The target is the SH3b domain of the probable endopeptidase p60 from Listeria grayi. The site we are looking at spans several strands and their neighbouring loops, and the binder is an antibody Fv.

Target sequence: KVEKSVSATWLNVRHAPDANEKILTSLKGRTVVKVESSEANGWNKISFDNGKTGYVNGKYLSDAK

Starting binder: VH: EVQLVESGGGLVQPGGSLRLSCAASGFTFSGYDMNWVRQAPGKGLEWVSWINPNGSDTYYADSVKGRFTISRDNAKNSLSLQMNSLRDEDTAVYYCARSMYYGDVDAGFVWGQGTTVTVSS VL: DIQMTQSPSSVSASVGDRVTITCRASQGIDDYLAWYQQKPGKAPKFLIYAADKLQSGVPSRFSGSGSGTDFTLTISSLQPEDFATYYCLQLYYLPLTFGGGTKVEIK

Predicted complex (target, then binder):
Amino acid sequence: KVEKSVSATWLNVRHAPDANEKILTSLKGRTVVKVESSEANGWNKISFDNGKTGYVNGKYLSDAK
Amino acid sequence: EVQLVESGGGLVQPGGSLRLSCAASGFTFSGYDMNWVRQAPGKGLEWVSWINPNGSDTYYADSVKGRFTISRDNAKNSLSLQMNSLRDEDTAVYYCARSMYYGDVDAGFVWGQGTTVTVSS
Amino acid sequence: DIQMTQSPSSVSASVGDRVTITCRASQGIDDYLAWYQQKPGKAPKFLIYAADKLQSGVPSRFSGSGSGTDFTLTISSLQPEDFATYYCLQLYYLPLTFGGGTKVEIK
């Protein structure tokens, strides 16, 4: 599993890997997430804070440093 | 169609407290980041606070941190700002602001009409 | 914190003039910049997002440009309804910060 960091002011987290899917919440910039899997369309399934999961657009994730 | 209606403004003495509310309609409130922005008389815009869609995280401008608390009630489609220990410099029009997204990130705000807070002896 | 320096603070202009307003960020913010128009007693109106993209319903005489640290808002031919105060907003990093504003007024 790869740790990545949110590279936007805040980034939408959705319940499914598509920009039309319901927004569950957002993560502020520099939040570290664990990437569980990557979809062919560039969306990533992530885990964050105490094992919460959702999907984010991988365009807005960068290496955690 | 999208409407944000602020209320709760008024005249208050320094050191006092006031709670602002924002009623939201015309969109799925629980899916949006929300903000408060204020503008002192004759002055520019100042961002005040942010809360994420499920309410699990918040952020504050240094000028209000420790005195103001942003909260939301997604069941009632309402955003709140609890303002404690008010000072003269908190006198402003307070705007409720909903995020507008571009590509899953914030690109700007949809604004309410504002509610006026006056802190004066 | 990212400081947004907006200039000029005011400009006197006539109908038909080309008006250019600039914002400079204290660090790189890519294209995470918005422009707003505000008339007295009114809430700000969203004009430009992502530095150069026109919000729906905004007249084409408005345009934005720039990336990184230097940004401009241009009104190609000023109209009577364009006399207002204009603000930039960076949306790159918390806390969010506005420029100080540029008042466009009748010459």

However plausible they look, all the structures and binding effects here are computed, and none has been measured. Numbering is sequential along each chain, with no antibody scheme applied. Binder residues are introduced as heavy-chain or light-chain, and the others belong to the target.

## Mutant 1

We begin with heavy-chain Gly31 to Asp, Asp33 to Gln and Tyr101 to Asn. The glycine grazes the target's Ile23, the aspartate hydrogen-bonds to Trp10 and Ser26, and the tyrosine rests against Asn12 and Ile23.

When these are introduced, the predicted complex is weaker than the starting one. No reliable pose emerges to tell us why.

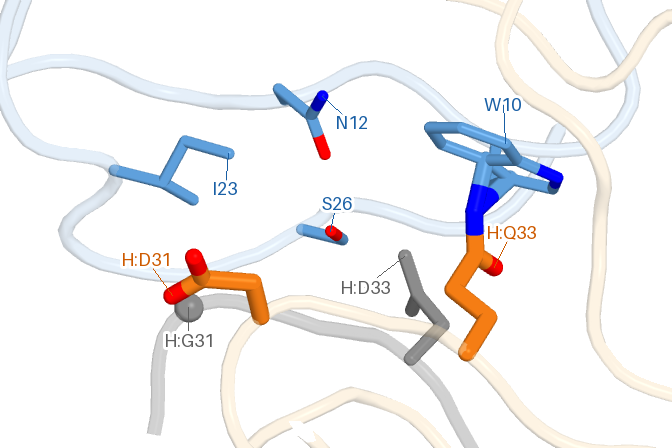
Heavy-chain Asp33 to Gln and Gly31 to Asp near Trp10, Asn12, Ile23 and Ser26, with old side chains gray, new ones orange and target residues blue. The close-ups each come from a single predicted structure, whose polar contacts are dashed; the text follows the consensus of the predictions, so the two can differ.

## Mutant 2

Now heavy-chain Asp33 to Gln is paired with heavy-chain Asp106 to Pro, in CDR-H3. Both aspartates lie against Trp10.

With these in place, the binder roughly matches the start in predicted binding. Both new residues still touch Trp10, and glutamine keeps the Ser26 hydrogen bond, which may explain the tolerance. We keep neither.

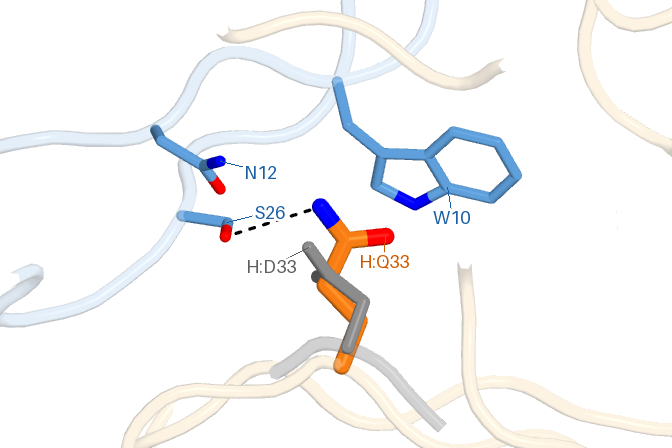
Heavy-chain Asp33 to Gln near Trp10, Asn12 and Ser26.

## Mutant 3

Light-chain Tyr92 to Gly removes a ring from CDR-L3, where the backbone bonds to Thr9.

This variant is probably a weaker binder than the start, by prediction. The bond survives, but heavy-chain Asp33 loses hold of Trp10, suggesting an indirect shift.

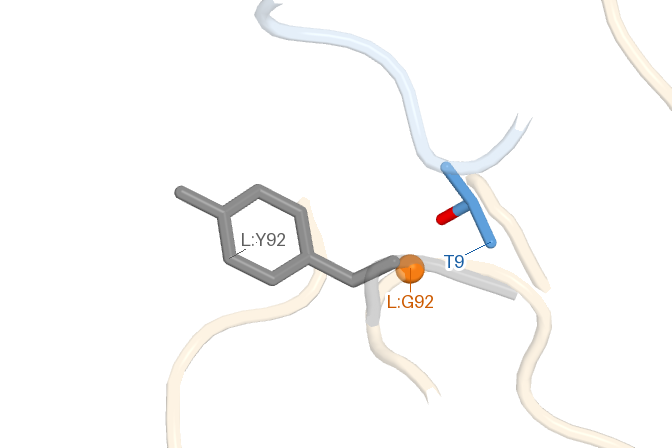
Light-chain Tyr92 to Gly beside Thr9.

## Mutant 4

Next door, light-chain Leu91 to Asp changes another residue whose backbone bonds to Thr9.

When it is introduced, the modelled complex is probably weaker. That bond remains, but light-chain Tyr93 lets go of Thr9 and Arg30. Perhaps a charge in place of a hydrophobic side chain unsettles the loop.

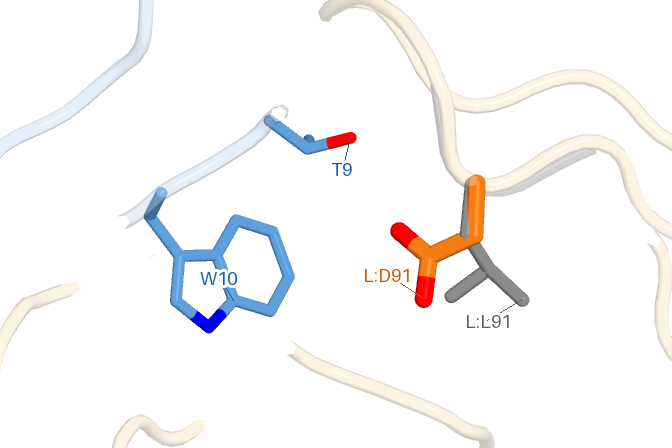
Light-chain Leu91 to Asp near Thr9 and Trp10.

## Mutant 5

Here heavy-chain Tyr101 to Gln joins light-chain Tyr93 to Ser and Leu96 to Ile. The first tyrosine touches Asn12 and Ile23, the second Thr9 and Arg30, and the leucine Trp10.

With all three in place, the binder is predicted to fall far below the start. Losing two aromatic rings may cost packing, but there is no dependable structure to check.

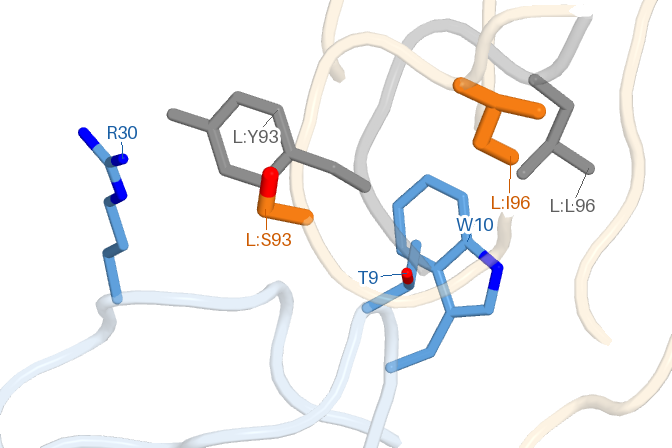
Light-chain Tyr93 to Ser and Leu96 to Ile near Thr9, Trp10 and Arg30.

## Mutant 6

Consider heavy-chain Trp50 to Met and Gly103 to Ile, with light-chain Leu94 to Arg. The tryptophan and leucine both meet Trp10 and Lys28, while the glycine has no lasting contact.

This variant is computed to be a far weaker binder. Its pose is uncertain, though lost aromatic packing and a positive charge near Lys28 are plausible causes.

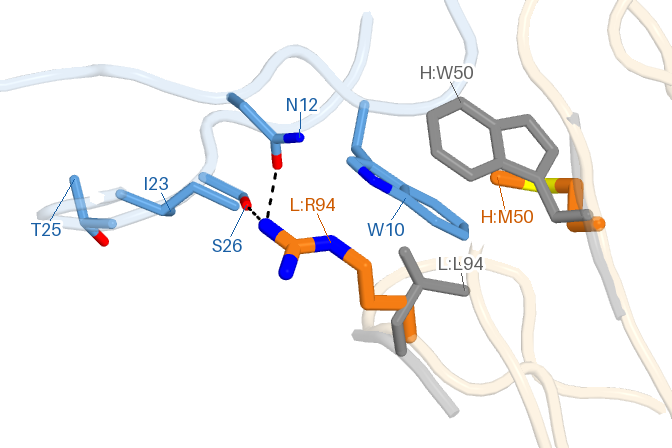
Light-chain Leu94 to Arg and heavy-chain Trp50 to Met, the old binder overlaid on the new pose, with Trp10, Asn12 and Ser26.

## Mutant 7

Heavy-chain Asp57 to Ser and Asp106 to Ser remove two charges. The first forms a salt bridge with Lys28, and the second sits against Trp10.

When both are introduced, the predicted complex is weaker. Ser106 still meets Trp10, but Ser57 hardly reaches Lys28, which light-chain Leu94 also releases. The looser grip on that lysine may contribute.

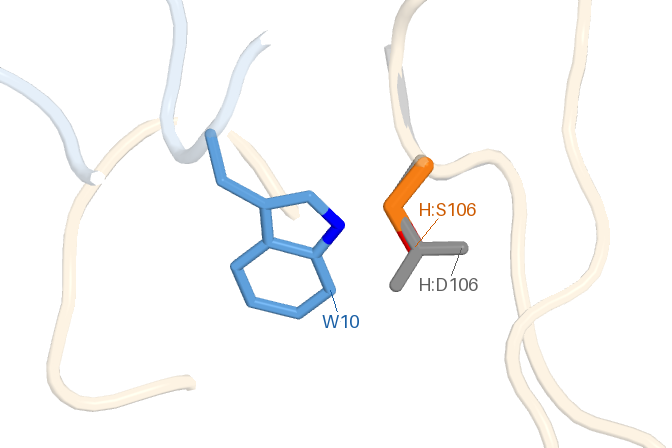
Heavy-chain Asp106 to Ser beside Trp10.

## Mutant 8

Heavy-chain Asn54 to Asp, in CDR-H2, comes with heavy-chain Asp106 to Pro. The old residues hydrogen-bond to Thr25 and touch Trp10, respectively.

With this pair in place, the binder is predicted to outperform the start and becomes the best design so far. Asp54 keeps the Thr25 bond, and Pro106 contacts both Thr9 and Trp10. Proline may stiffen CDR-H3, but it brought no net gain in mutant 2, so the credit goes to the pair.

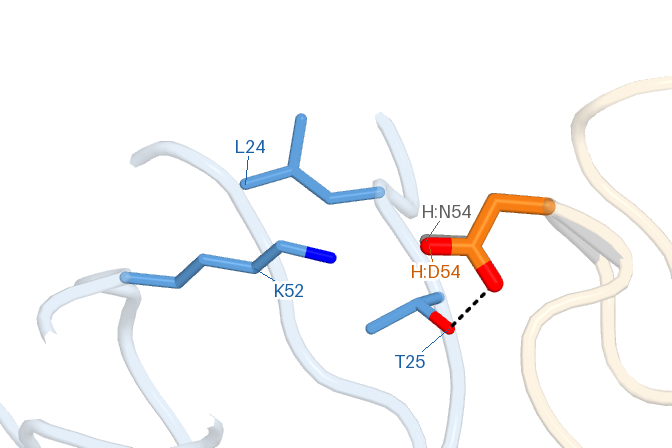
Heavy-chain Asn54 to Asp near the target's Leu24, Thr25 and Lys52.

## Mutant 9

On this new background, light-chain Leu91 to His revisits a backbone partner of Thr9.

This variant is a slightly weaker predicted binder than the best design so far. The bond holds, but light-chain Tyr93 loses Arg30, as it did with aspartate here. Leucine may support the loop better than either polar residue.

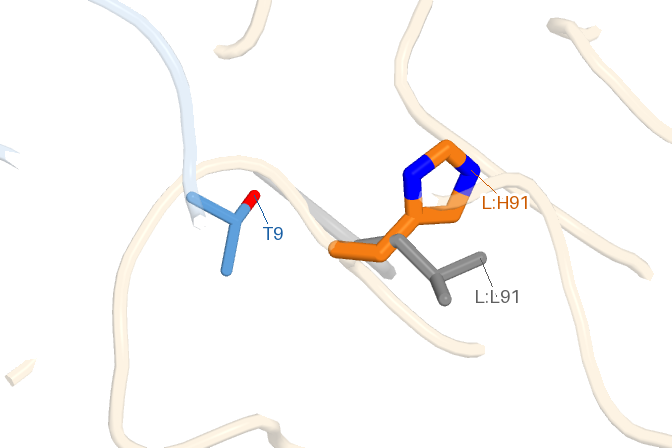
Light-chain Leu91 to His beside Thr9.

## Mutant 10

Take heavy-chain Asp33 to Trp, Pro53 to Ser and Asp104 to Tyr. Asp33 bonds to Trp10 and Ser26, and Pro53 lies against Thr25 and Ser26. Asp104 pairs backbones with Asn12 and forms a salt bridge with Arg14.

When these are introduced, the computed complex is far weaker and has no trustworthy pose. Bulky rings may not fit where the small acids made polar contacts.

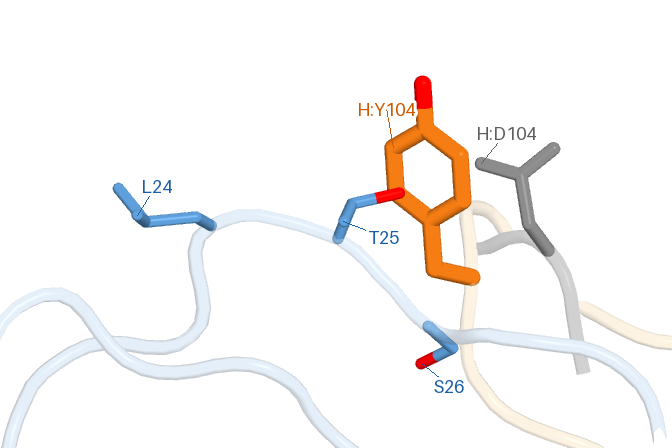
Heavy-chain Asp104 to Tyr, the old binder overlaid on the new pose, with Leu24, Thr25 and Ser26.

## Mutant 11

Heavy-chain Asn52 to Thr replaces an amide that bonds to Thr25 and the Ser26 backbone.

With threonine in place, predicted binding about matches the best design so far, which stays unchanged. Threonine simply leans on Ser26, while heavy-chain Ser56 picks up a Thr25 bond, possibly compensating.

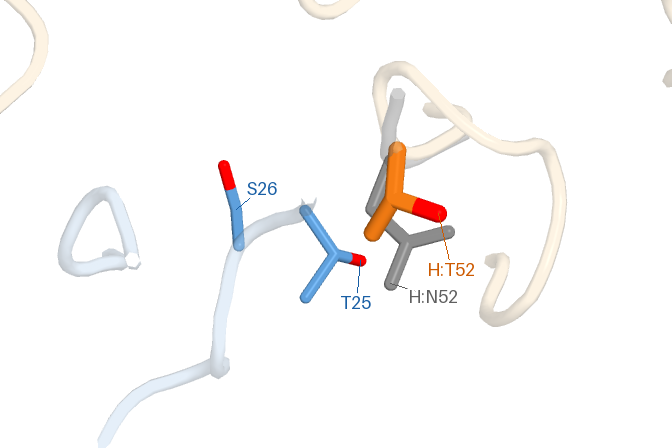
Heavy-chain Asn52 to Thr near Thr25 and Ser26.

## Mutant 12

Light-chain Tyr92 to Gly returns, again at a backbone bond to Thr9.

This variant is a stronger predicted binder, and we carry it forward. The bond persists and light-chain Tyr93 loses Arg30, so the contacts don't explain the gain. Recall that mutant 3 leaned the other way: the effect appears to depend on the surrounding sequence.

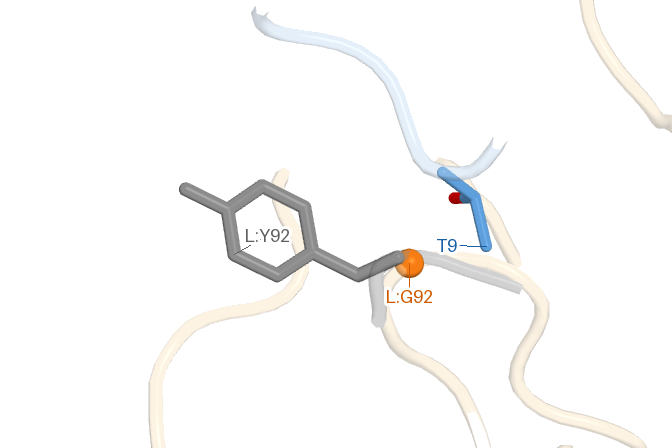
Light-chain Tyr92 to Gly beside Thr9.

## Mutant 13

Heavy-chain Ser99 to Ala removes a hydroxyl from a residue that only brushes Trp10.

When it is introduced, predicted binding is essentially no different, so serine stays. Alanine's contact is just as marginal, which may be why.

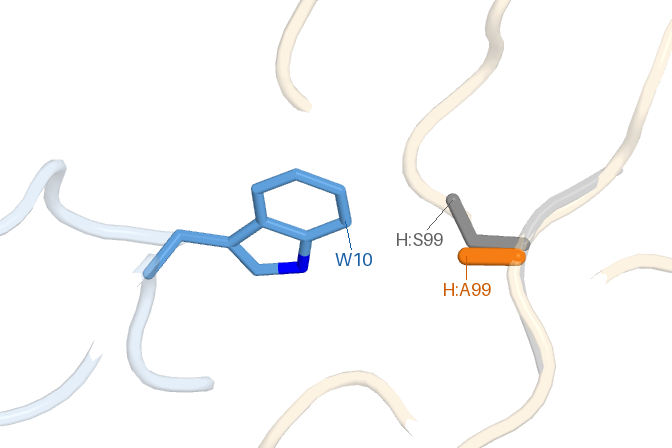
Heavy-chain Ser99 to Ala beside Trp10.

## Mutant 14

Heavy-chain Val105 to Ile enlarges a side chain nestled against Ala8 and Tyr60.

With isoleucine in place, the binder is expected to match the best design so far, and valine stays. The partners are unchanged, so the extra carbon seems to add little.

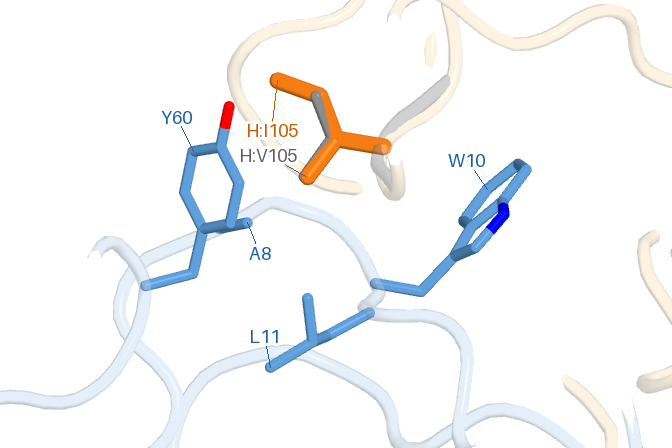
Heavy-chain Val105 to Ile near Ala8, Trp10, Leu11 and Tyr60.

## Mutant 15

Heavy-chain Asp57 to Ser now accompanies light-chain Tyr93 to Val. The aspartate pairs with Lys28, while the tyrosine only skims Thr9.

This variant is about equal in predicted binding and isn't kept. Both new residues make scant contact, but the heavy-chain Thr58 backbone gains a bond to Lys28, perhaps offsetting the lost salt bridge.

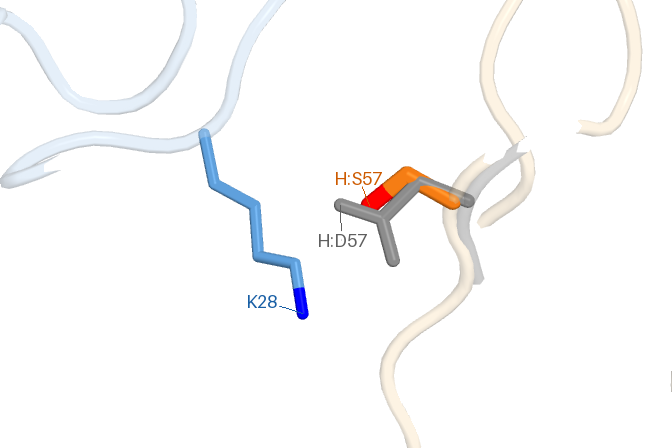
Heavy-chain Asp57 to Ser beside Lys28.

## Mutant 16

We return to heavy-chain Gly31 to Asp, Asp33 to Gln and Tyr101 to Asn. The glycine grazes Ile23, the aspartate bonds to Trp10 and Ser26, and the tyrosine touches Asn12.

When they are introduced this time, predicted binding barely changes, and we leave them out. Asp31 meets Ile23, Gln33 bonds to Trp10, Asn12 and Ser26, and Asn101 bonds to Trp10. The substitutions kept since mutant 1 apparently help accommodate this trio.

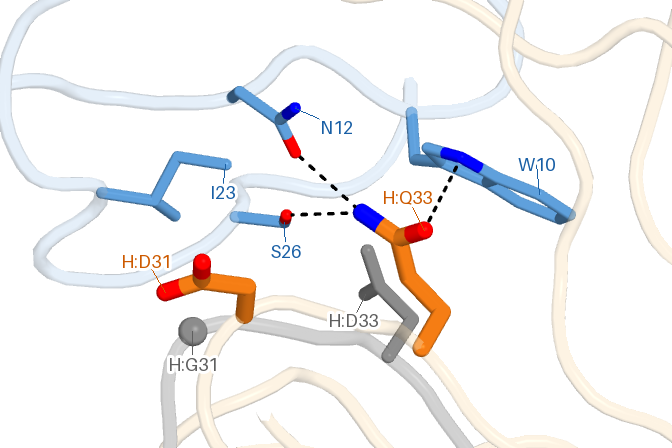
Heavy-chain Asp33 to Gln and Gly31 to Asp near Trp10, Asn12, Ile23 and Ser26.

## Mutant 17

Now combine heavy-chain Asp33 to Gln, Ser99 to Ala and Tyr101 to Asn. As before, the aspartate holds Trp10 and Ser26, the serine brushes Trp10, and the tyrosine meets Asn12.

With these in place, the binder is predicted to slightly outperform the best design so far, and all three go forward. Gln33 bonds to Asn12 and Ser26, Ala99 settles against Trp10, and Asn101 bonds to it. Since alanine alone made little difference, the gain likely depends on the combination.

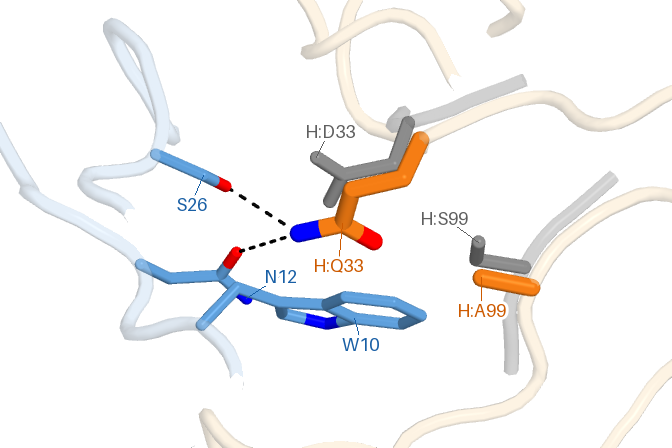
Heavy-chain Asp33 to Gln and Ser99 to Ala near Trp10, Asn12 and Ser26.

## Mutant 18

Heavy-chain Asp57 to Lys comes with light-chain Gly92 to Asn. The aspartate pairs with Lys28, and the glycine backbone bonds to Thr9.

This variant is a far weaker predicted binder. Lys57 pairs with the target's Asp49 instead, Asn92 keeps the Thr9 bond, and heavy-chain packing along Ile23, Thr25 and Ser26 thins. Repulsion from Lys28 is plausible, though neither substitution is isolated.

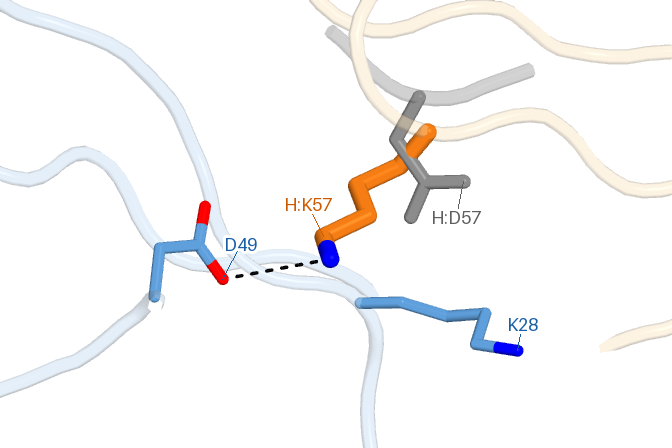
Heavy-chain Asp57 to Lys near Lys28 and Asp49.

## Mutant 19

Heavy-chain Pro53 to Asn and Asp57 to Glu join light-chain Tyr32 to Val. The proline touches Ile23, Thr25 and Ser26, the aspartate pairs with Lys28, and the tyrosine skims Ala8 and Tyr60.

When these are introduced, the modelled complex is weaker. Asn53 hydrogen-bonds to Ser26, Glu57 bonds to the Lys28 backbone, and Val32 makes no lasting contact. The new bonds may not repay the lost packing and salt bridge.

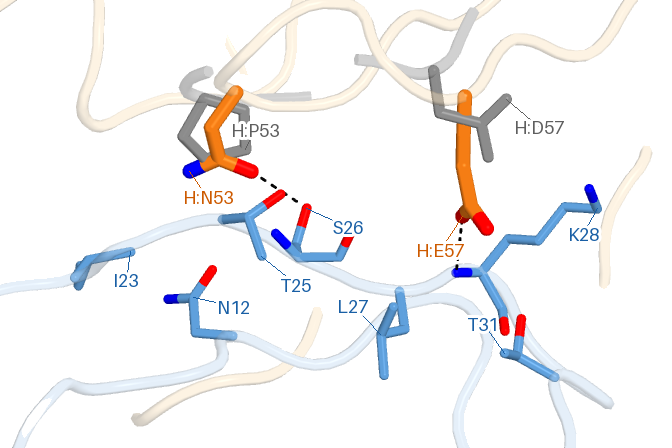
Heavy-chain Pro53 to Asn and Asp57 to Glu near Ile23, Thr25, Ser26 and Lys28.

## What the target wants

The best design overall is mutant 17, predicted to bind far better than the start. It carries heavy-chain Gln33, Asp54, Ala99, Asn101 and Pro106, with light-chain Gly92.

Its sequence: VH: EVQLVESGGGLVQPGGSLRLSCAASGFTFSGYQMNWVRQAPGKGLEWVSWINPDGSDTYYADSVKGRFTISRDNAKNSLSLQMNSLRDEDTAVYYCARAMNYGDVPAGFVWGQGTTVTVSS VL: DIQMTQSPSSVSASVGDRVTITCRASQGIDDYLAWYQQKPGKAPKFLIYAADKLQSGVPSRFSGSGSGTDFTLTISSLQPEDFATYYCLQLGYLPLTFGGGTKVEIK

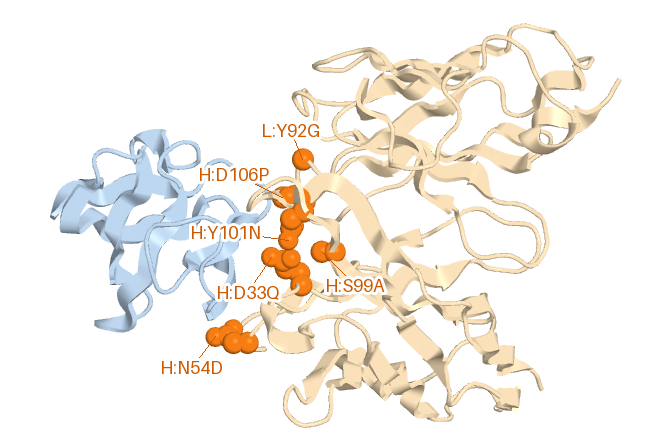
The final complex, with the target pale blue, the binder pale orange and side chains that differ from the start as orange spheres.

The predictions favor surrounding Trp10 with nonpolar surfaces from heavy-chain Trp50, Ala99 and Pro106 and light-chain Leu96. Beside them, the amides of heavy-chain Gln33 and Asn101 supply hydrogen bonds to Asn12, Ser26 and Trp10. Along Thr25 and Ser26, they favor compact polar residues at heavy-chain 52 and 54, flanking a proline.

Aspartates at heavy-chain 104 and 57 answer Arg14 and Lys28, although the latter can be spared in some combinations. Valine or isoleucine at heavy-chain 105 covers Ala8 and Tyr60. Thr9 is held by the light-chain backbone, with leucine preferred at 91 and, once heavy-chain Asp54 and Pro106 are present, glycine at 92.

The predictions disfavor combinations that put positive charge near Lys28 or bulky rings at heavy-chain 33 and 104. They also favor retesting a substitution once the rest of the interface has changed.